# Mutating a minibinder against a response regulatory domain

The target was a response regulatory domain-containing protein from Actinomycetes, possibly a single domain of a longer chain.

Target sequence: MIVDDNEGFLAVARDRLTRDGMDVVGTASSQEEALQLAEELHPDVVLVDISLGTESGFEVTRRLVHHFPDLRARVVLISTRDQDDFADLIAASPAAGFLPKNLLSARAVRDLVAPGNGC

Starting binder, 91 residues: SMLPEFLNRVYNELKKKHPKNKKYLDEFKKVSEEILKIAKEYGIPEEDQPYSALLFLSSQFYELGDKSEDMKDFLASMVDIGEKVADELDN

Computed backbone of the complex, before any changes:
């Protein structure tokens, strides 16, 4: 599942991950939709944009893991900004790690979330 | 190198489809120059460069904060054209 309010990015990201053999079961553009779809779809991995309109991807991640504990270390934070800009927040997050949006690939996601996991 | 050809083909198709959107066409060219520098620095594999460029372009255009229908139409065209050109170059 991918959580991002950028429809153009979602389209490209879905296409790239699908070509790499990762099944994108759903996309969400808000915290509320992300929580709803996680309940309905039971995703193995969730990609969360740090900047989700007026919402924070760090808060979305915290709430996803709170409501769905099996998602601990299965959330990957994504952003257009450098990881160093968020180092303390990422370290405090229950997310598996962070990826710059332009470096998103199925391999990069799998390397962060532990062996044998799919999206 | 595939990346300059990819960016030039996408630009030319966008210019044909959106000839009045000079601001967005100029922004595309500006971001394209930045992409060429980044691709050299990060050593992105040649086969991945078109998709990495589209991921970067779609993100940078969104960060402009322009939510007009003209921006939505341009961005949708950019993604559609970019995916088609990437497929053509991958073959």
């Amino acid at each position: 599942m991918i959580v991002d309010d950028n429809e153009g990015f979602l389209a490209v990201a879905r296409d790239r991950l699908t070509r790499d053999g990762m099944d994108v079961v759903g996309t969400a553009s808000s915290q509320e939709e992300a929580l709803q779809l996680a309940e309905e779809l039971h995703p193995d991995v969730v990609l969360v944009d740090i900047s989700l309109g007026t919402e924070s991807g760090f808060e979305v991640t915290r709430r996803l893991v709170h409501h769905f504990p099996d998602l601990r270390a299965r959330v990957v934070l994504i952003s257009t900004r450098d990881q160093d800009d968020f180092a303390d927040l990422i370290a405090a997050s229950p997310a598996a790690g962070f990826l710059p949006k332009n470096l998103l690939s199925a391999r990069a996601v799998r390397d962060l979330v532990a062996p044998g996991n799919g999206c | 190198s595939m990346l300059p050809e990819f960016l030039n083909r996408v630009y030319n198709e966008l210019k044909k489809k959106h000839p009045k959107n000079k601001k967005y066409l100029d922004e595309f060219k500006k971001v394209s120059e930045e992409i060429l520098k980044i691709a050299k620095e990060y050593g992105i594999p040649e086969e991945d460069q078109p998709y990495s460029a589209l991921l970067f372009l779609s993100s940078q255009f969104y960060e402009l904060g322009d939510k007009s229908e003209d921006m939505k139409d341009f961005l949708a065209s950019m993604v559609d054209i970019g995916e088609k050109v990437a497929d053509e170059l991958d073959n």

The site centred on a helical stretch of the target, where G8, F9, V12 and A13 formed a nonpolar patch and D15, R16 and R19 added charge. Nearby loops supplied D5, N6, T80 and K101 through L104. The binder faced this surface mainly with helices 3 and 4. All structures and binding changes here were computed by a model, not measured.

Each mutant was made from and compared with the template, the best design up to that point. Mutated positions always belong to the binder.

## 1. F to G at position 56

Changing F to G at position 56, in helix 3, was predicted to improve binding. The phenylalanine had rested against target N102, which glycine hardly reached. Binder L55 and S59 gained contact with target L104 and K101, respectively, while binder S58 and L75 lost target G8. Removing the ring may have let the helix settle toward the loop. This mutant became the template.

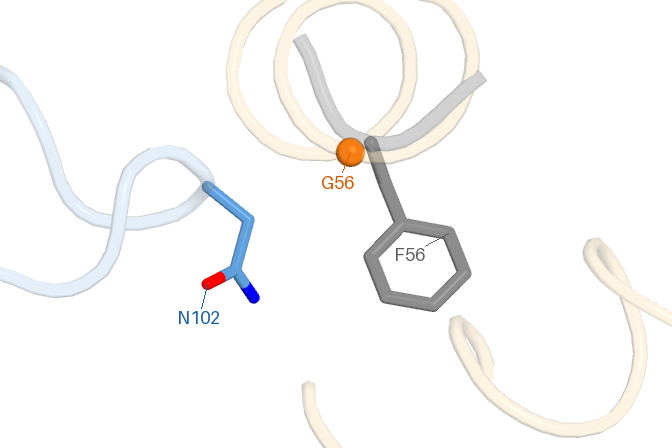
F to G at position 56, with the old side chain in gray, the new residue in orange and target N102 in blue. Dashes in these pictures mark polar contacts in a single prediction; only those that persist from model to model count as bonds in the text.

## 2. A to I at position 86

Predicted binding was stronger with A to I at position 86, and the mutation was kept. Neither residue made steady contact with the target, so the larger side chain may have acted through the packing of helix 4. Elsewhere, binder Y62 gained a hydrogen bond to the backbone of target D5 and binder L75 regained target G8, while packing against target R16 and K101 was reduced.

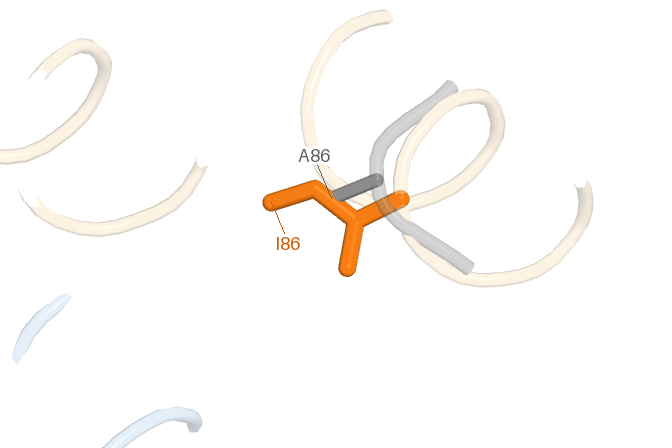
A to I at position 86, with no target residue near enough to draw.

## 3. L to V at position 55

With L to V at position 55, the design was far less likely to bind, by the model, and was dropped. Leucine had reached from helix 3 to target F9, V12, A13 and N102. The mutant could not be placed reliably, but valine was plausibly too short to fill that space.

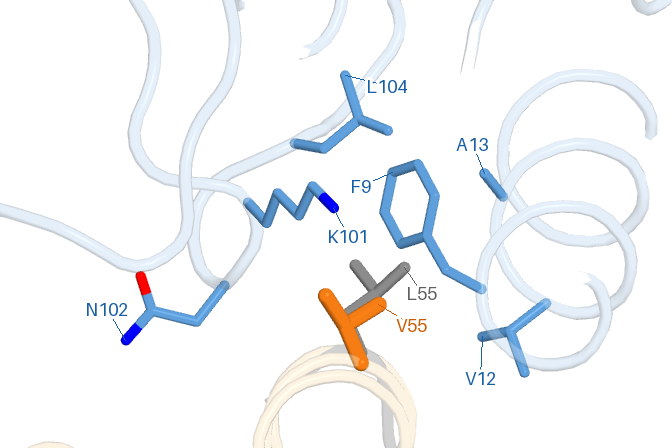
L to V at position 55, among target F9, V12, A13 and N102.

## 4. Y to F at position 51, S to L at position 59

Pairing Y to F at position 51 with S to L at position 59 was predicted to impair binding severely, so the template stood. In helix 3, the tyrosine had lain against target D15, R16 and R19, hydrogen-bonding to D15 and R19, while the serine grazed target N6, F9, T80 and K101. No dependable complex emerged. The lost tyrosine hydroxyl, crowding by leucine or both could have been responsible.

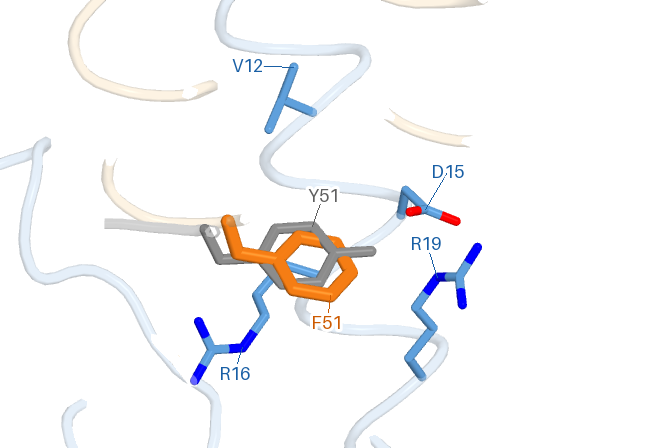
Y to F at position 51, beside target V12, D15, R16 and R19.

## 5. D to L at position 90

The mutant with D to L at position 90 was predicted to bind better and became the template. Aspartate, near the end of helix 4, had formed a salt bridge with target R19, whereas leucine made no lasting contact. The contacts did not explain the gain, though leucine's greater preference for helices may have helped.

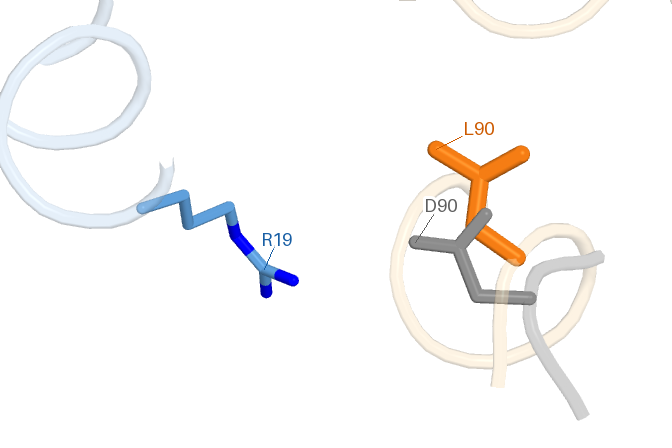
D to L at position 90, near target R19.

## 6. Y to R at position 62

Predicted binding was weaker after Y to R at position 62, in helix 3, and tyrosine stayed. It had hydrogen-bonded to target D5 and packed against both D5 and N6. Arginine made a salt bridge and a backbone hydrogen bond with D5 but packed only against N6. Apparently the charge pair could not make up for the ring.

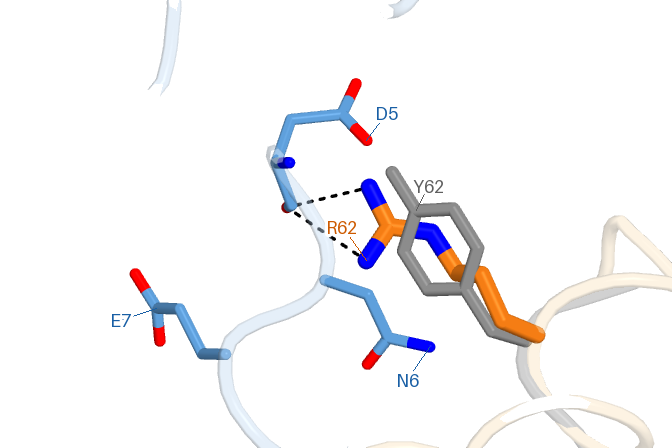
Y to R at position 62, with target D5, N6 and E7.

## 7. Y to T at position 62

Changing Y to T at position 62 was also predicted to impair binding and was set aside. Threonine touched and hydrogen-bonded to target N6 but lost D5. Both replacements thus gave up packing against D5, which suggested that tyrosine's broad cover of this loop mattered.

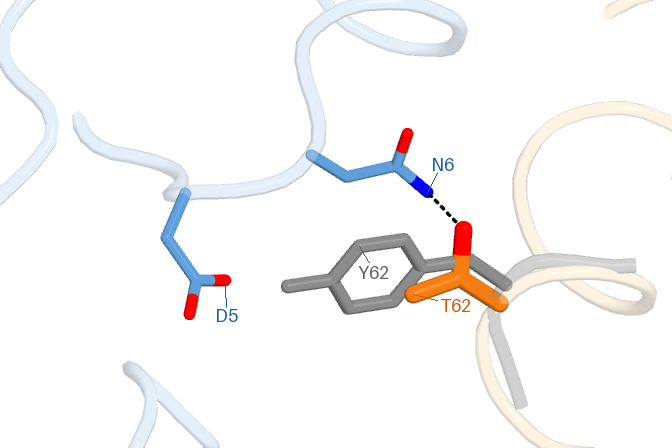
Y to T at position 62, with target D5 and N6.

## 8. L to S at position 55

The mutant with L to S at position 55 was predicted to bind far worse and was discarded. Leucine had nestled among target F9, V12, A13, N102 and L104, and the model found no convincing arrangement with serine. A small polar group would probably leave this largely nonpolar hollow unfilled.

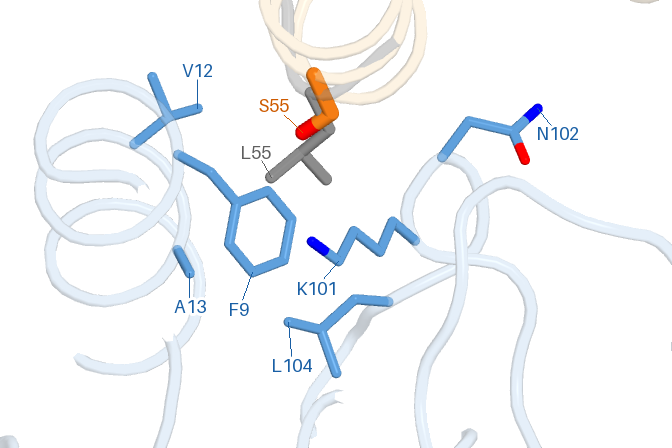
L to S at position 55, laid onto the earlier design's pose, with target F9, V12, A13, N102 and L104.

## 9. I to T at position 38

Predicted binding hardly moved with I to T at position 38, and the template was retained. This helix 2 isoleucine had only brushed target N102, and threonine made no steady contact, consistent with a peripheral position.

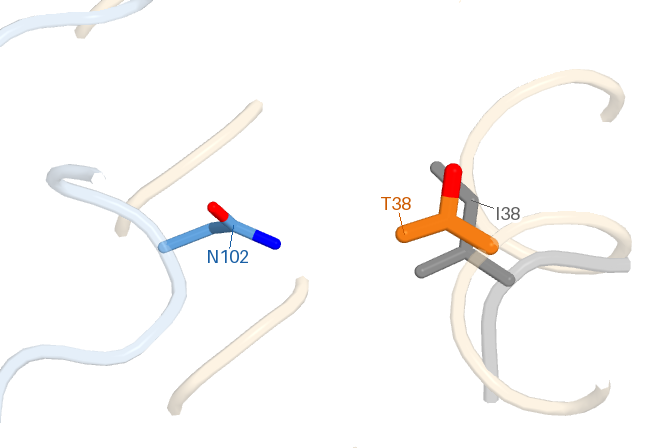
I to T at position 38, near target N102.

## 10. L to M at position 75

Changing L to M at position 75, in helix 4, made the design more likely to bind, by the model, and was carried forward. Both side chains merely skimmed target N6, so the contacts offered no explanation.

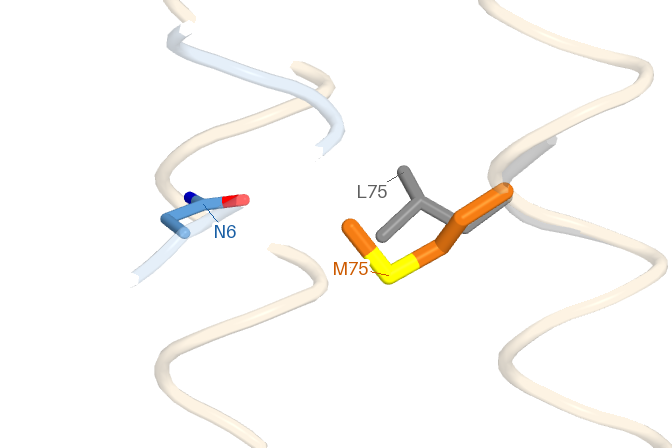
L to M at position 75, near target N6.

## 11. S to I at position 52, L to I at position 55

Predicted binding was far weaker with S to I at position 52 plus L to I at position 55, and neither was kept. The serine had hydrogen-bonded to the backbone of target N102, one helical turn from the leucine in its hollow. The mutant had no trustworthy placement. Earlier results made position 55 the likely cause, since isoleucine branches near the backbone as valine does, but neither mutation was tested alone.

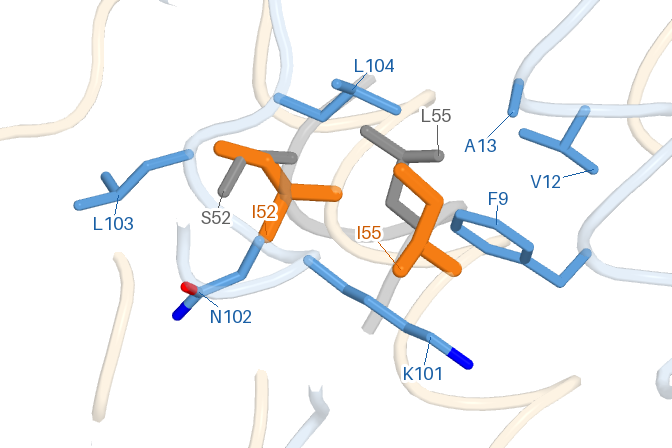
S to I at position 52 and L to I at position 55, with target F9, V12, A13 and K101 through L104.

## 12. G to Q at position 56

The mutant with G to Q at position 56 was predicted to bind about as well as the template, which stayed. Like glycine, glutamine scarcely met target N102. Binder E63 gained a hydrogen bond to target T80 while binder L55 lost target L104, perhaps an even trade.

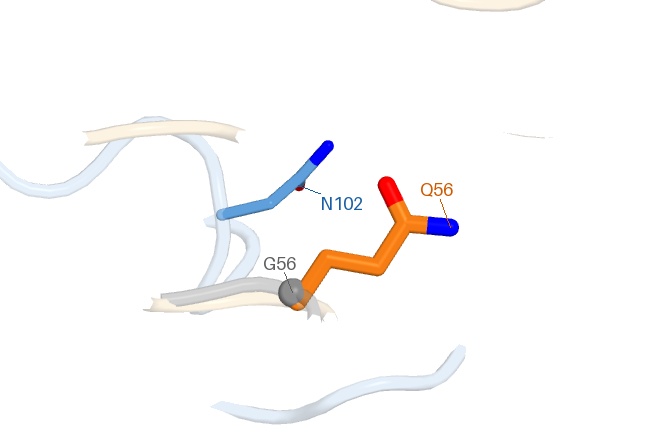
G to Q at position 56, beside target N102.

## 13. G to I at position 56

Changing G to I at position 56 was predicted to impair binding greatly, so glycine remained. The shifts elsewhere matched those with glutamine, but isoleucine pressed against target N102, as the original phenylalanine had. Hydrophobic bulk against this polar residue therefore seemed to be the problem.

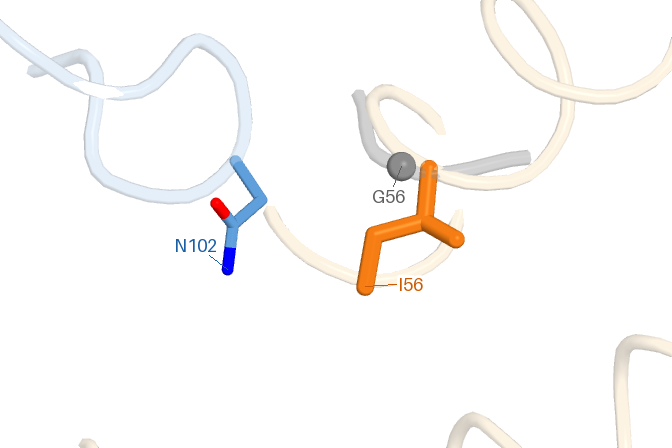
G to I at position 56, beside target N102.

## 14. S to T at position 52, S to V at position 58

Together, S to T at position 52 and S to V at position 58 strengthened predicted binding, and both entered the template. Threonine packed against target N102 in place of serine's hydrogen bond. Valine kept the backbone hydrogen bond to target N6 and extended the packing from F9 alone to G8, F9 and V12. Binder I44 and L55 lost target L103 and L104, respectively. Better cover of the nonpolar patch was a plausible reason, although the two mutations' effects could not be separated.

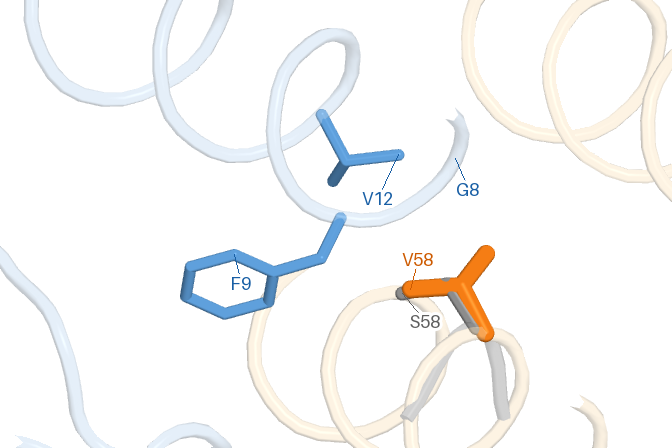
S to V at position 58, with target G8, F9 and V12.

## 15. T to N at position 52

With T to N at position 52, the design was less likely to bind, by the model, and threonine stayed. Asparagine still lay against target N102 and added a hydrogen bond to target R16, while binder L55 recovered target L104. These added contacts left the decline unexplained.

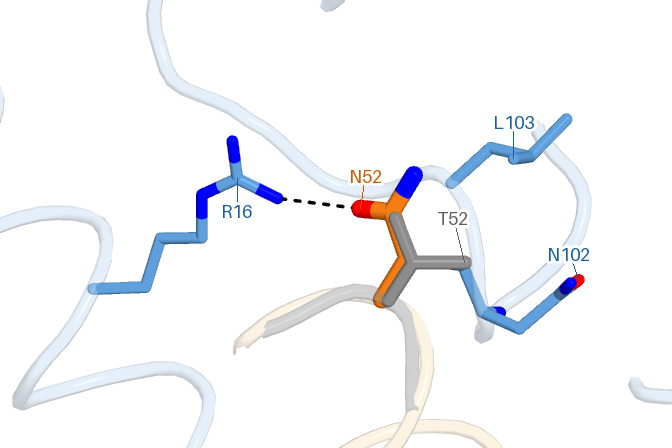
T to N at position 52, with target R16, N102 and L103.

## 16. D to W at position 48

Predicted binding weakened with D to W at position 48, in helix 3, and the mutation was dropped. Aspartate had formed a salt bridge with target R16, whereas tryptophan leaned on target R16 and D20. This charged edge apparently favored a complementary charge over a large ring.

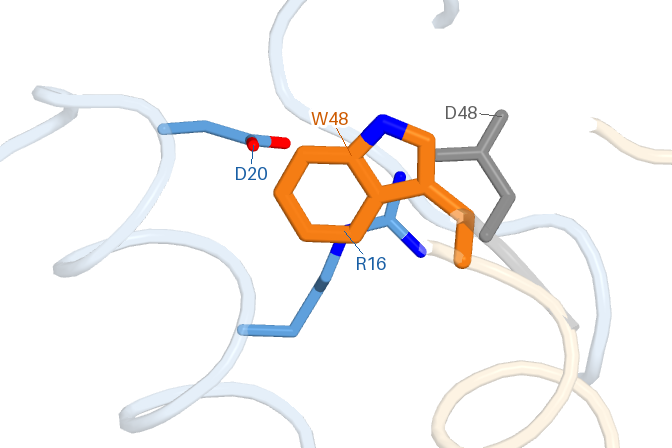
D to W at position 48, with target R16 and D20.

## 17. Q to H at position 60

Changing Q to H at position 60 left predicted binding essentially unchanged and was not adopted. Glutamine had only grazed target T80 from helix 3, and histidine made no persistent contact, so there was probably little to lose.

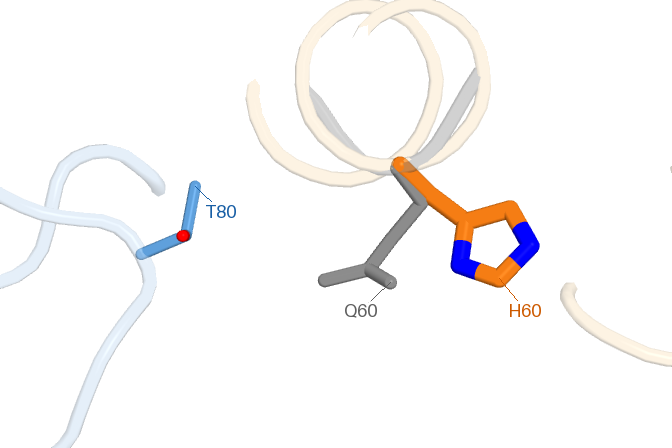
Q to H at position 60, near target T80.

## 18. L to Y at position 55, V to Y at position 58

The mutant combining L to Y at position 55 and V to Y at position 58 was predicted to bind far worse and was rejected. Between them, the old residues had covered target G8, F9, V12, A13 and N102. The model could not settle on a complex, perhaps because one or both rings were too large to fit between the helices.

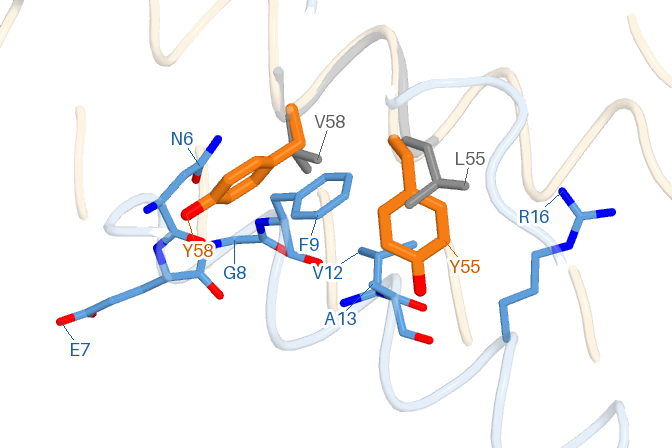
L to Y at position 55 and V to Y at position 58, laid onto the earlier design's pose, with target N6, G8, F9, V12 and A13.

## The best design and what the target wants

Mutant 14 was the best overall, with far stronger predicted binding than the start and a confidently modelled interface. Its changed residues were T52, G56, V58, M75, I86 and L90.

Final sequence: SMLPEFLNRVYNELKKKHPKNKKYLDEFKKVSEEILKIAKEYGIPEEDQPYTALLGLVSQFYELGDKSEDMKDFMASMVDIGEKVIDELLN

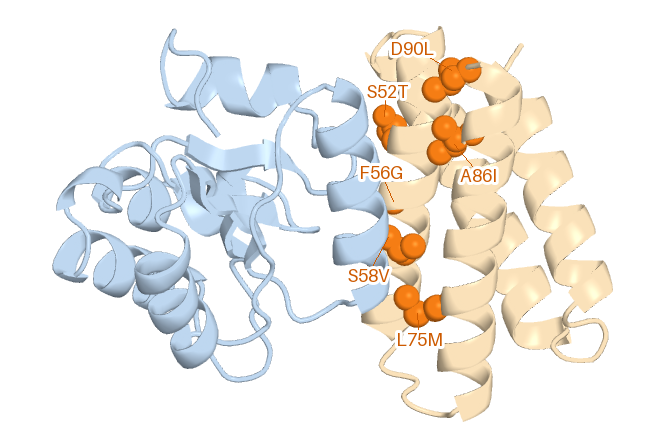
The final complex, with the target in pale blue, the binder in pale orange and side chains that differ from the start as orange spheres.

The predictions favored a core of medium-sized aliphatic side chains, with binder L54, L55, V58 and V79 covering the target's nonpolar patch. Leucine at position 55 looked especially important, since every mutant lacking it fared far worse.

Around that core, they favored a tyrosine at position 62 against target D5 and N6, an aspartate at 48 opposite target R16, and threonine over asparagine at 52. Binder Y51 hydrogen-bonded to target D15 and R19, and binder D87 paired with target R19, though neither was tested alone. Glycine or glutamine suited position 56, and binder M75, I86 and L90 were preferred despite little or no target contact.

The predictions argued against shrinking position 55, putting aromatic rings at both 55 and 58, and pressing hydrophobic bulk from position 56 onto target N102. An extra hydrogen bond or salt bridge did not by itself ensure stronger predicted binding.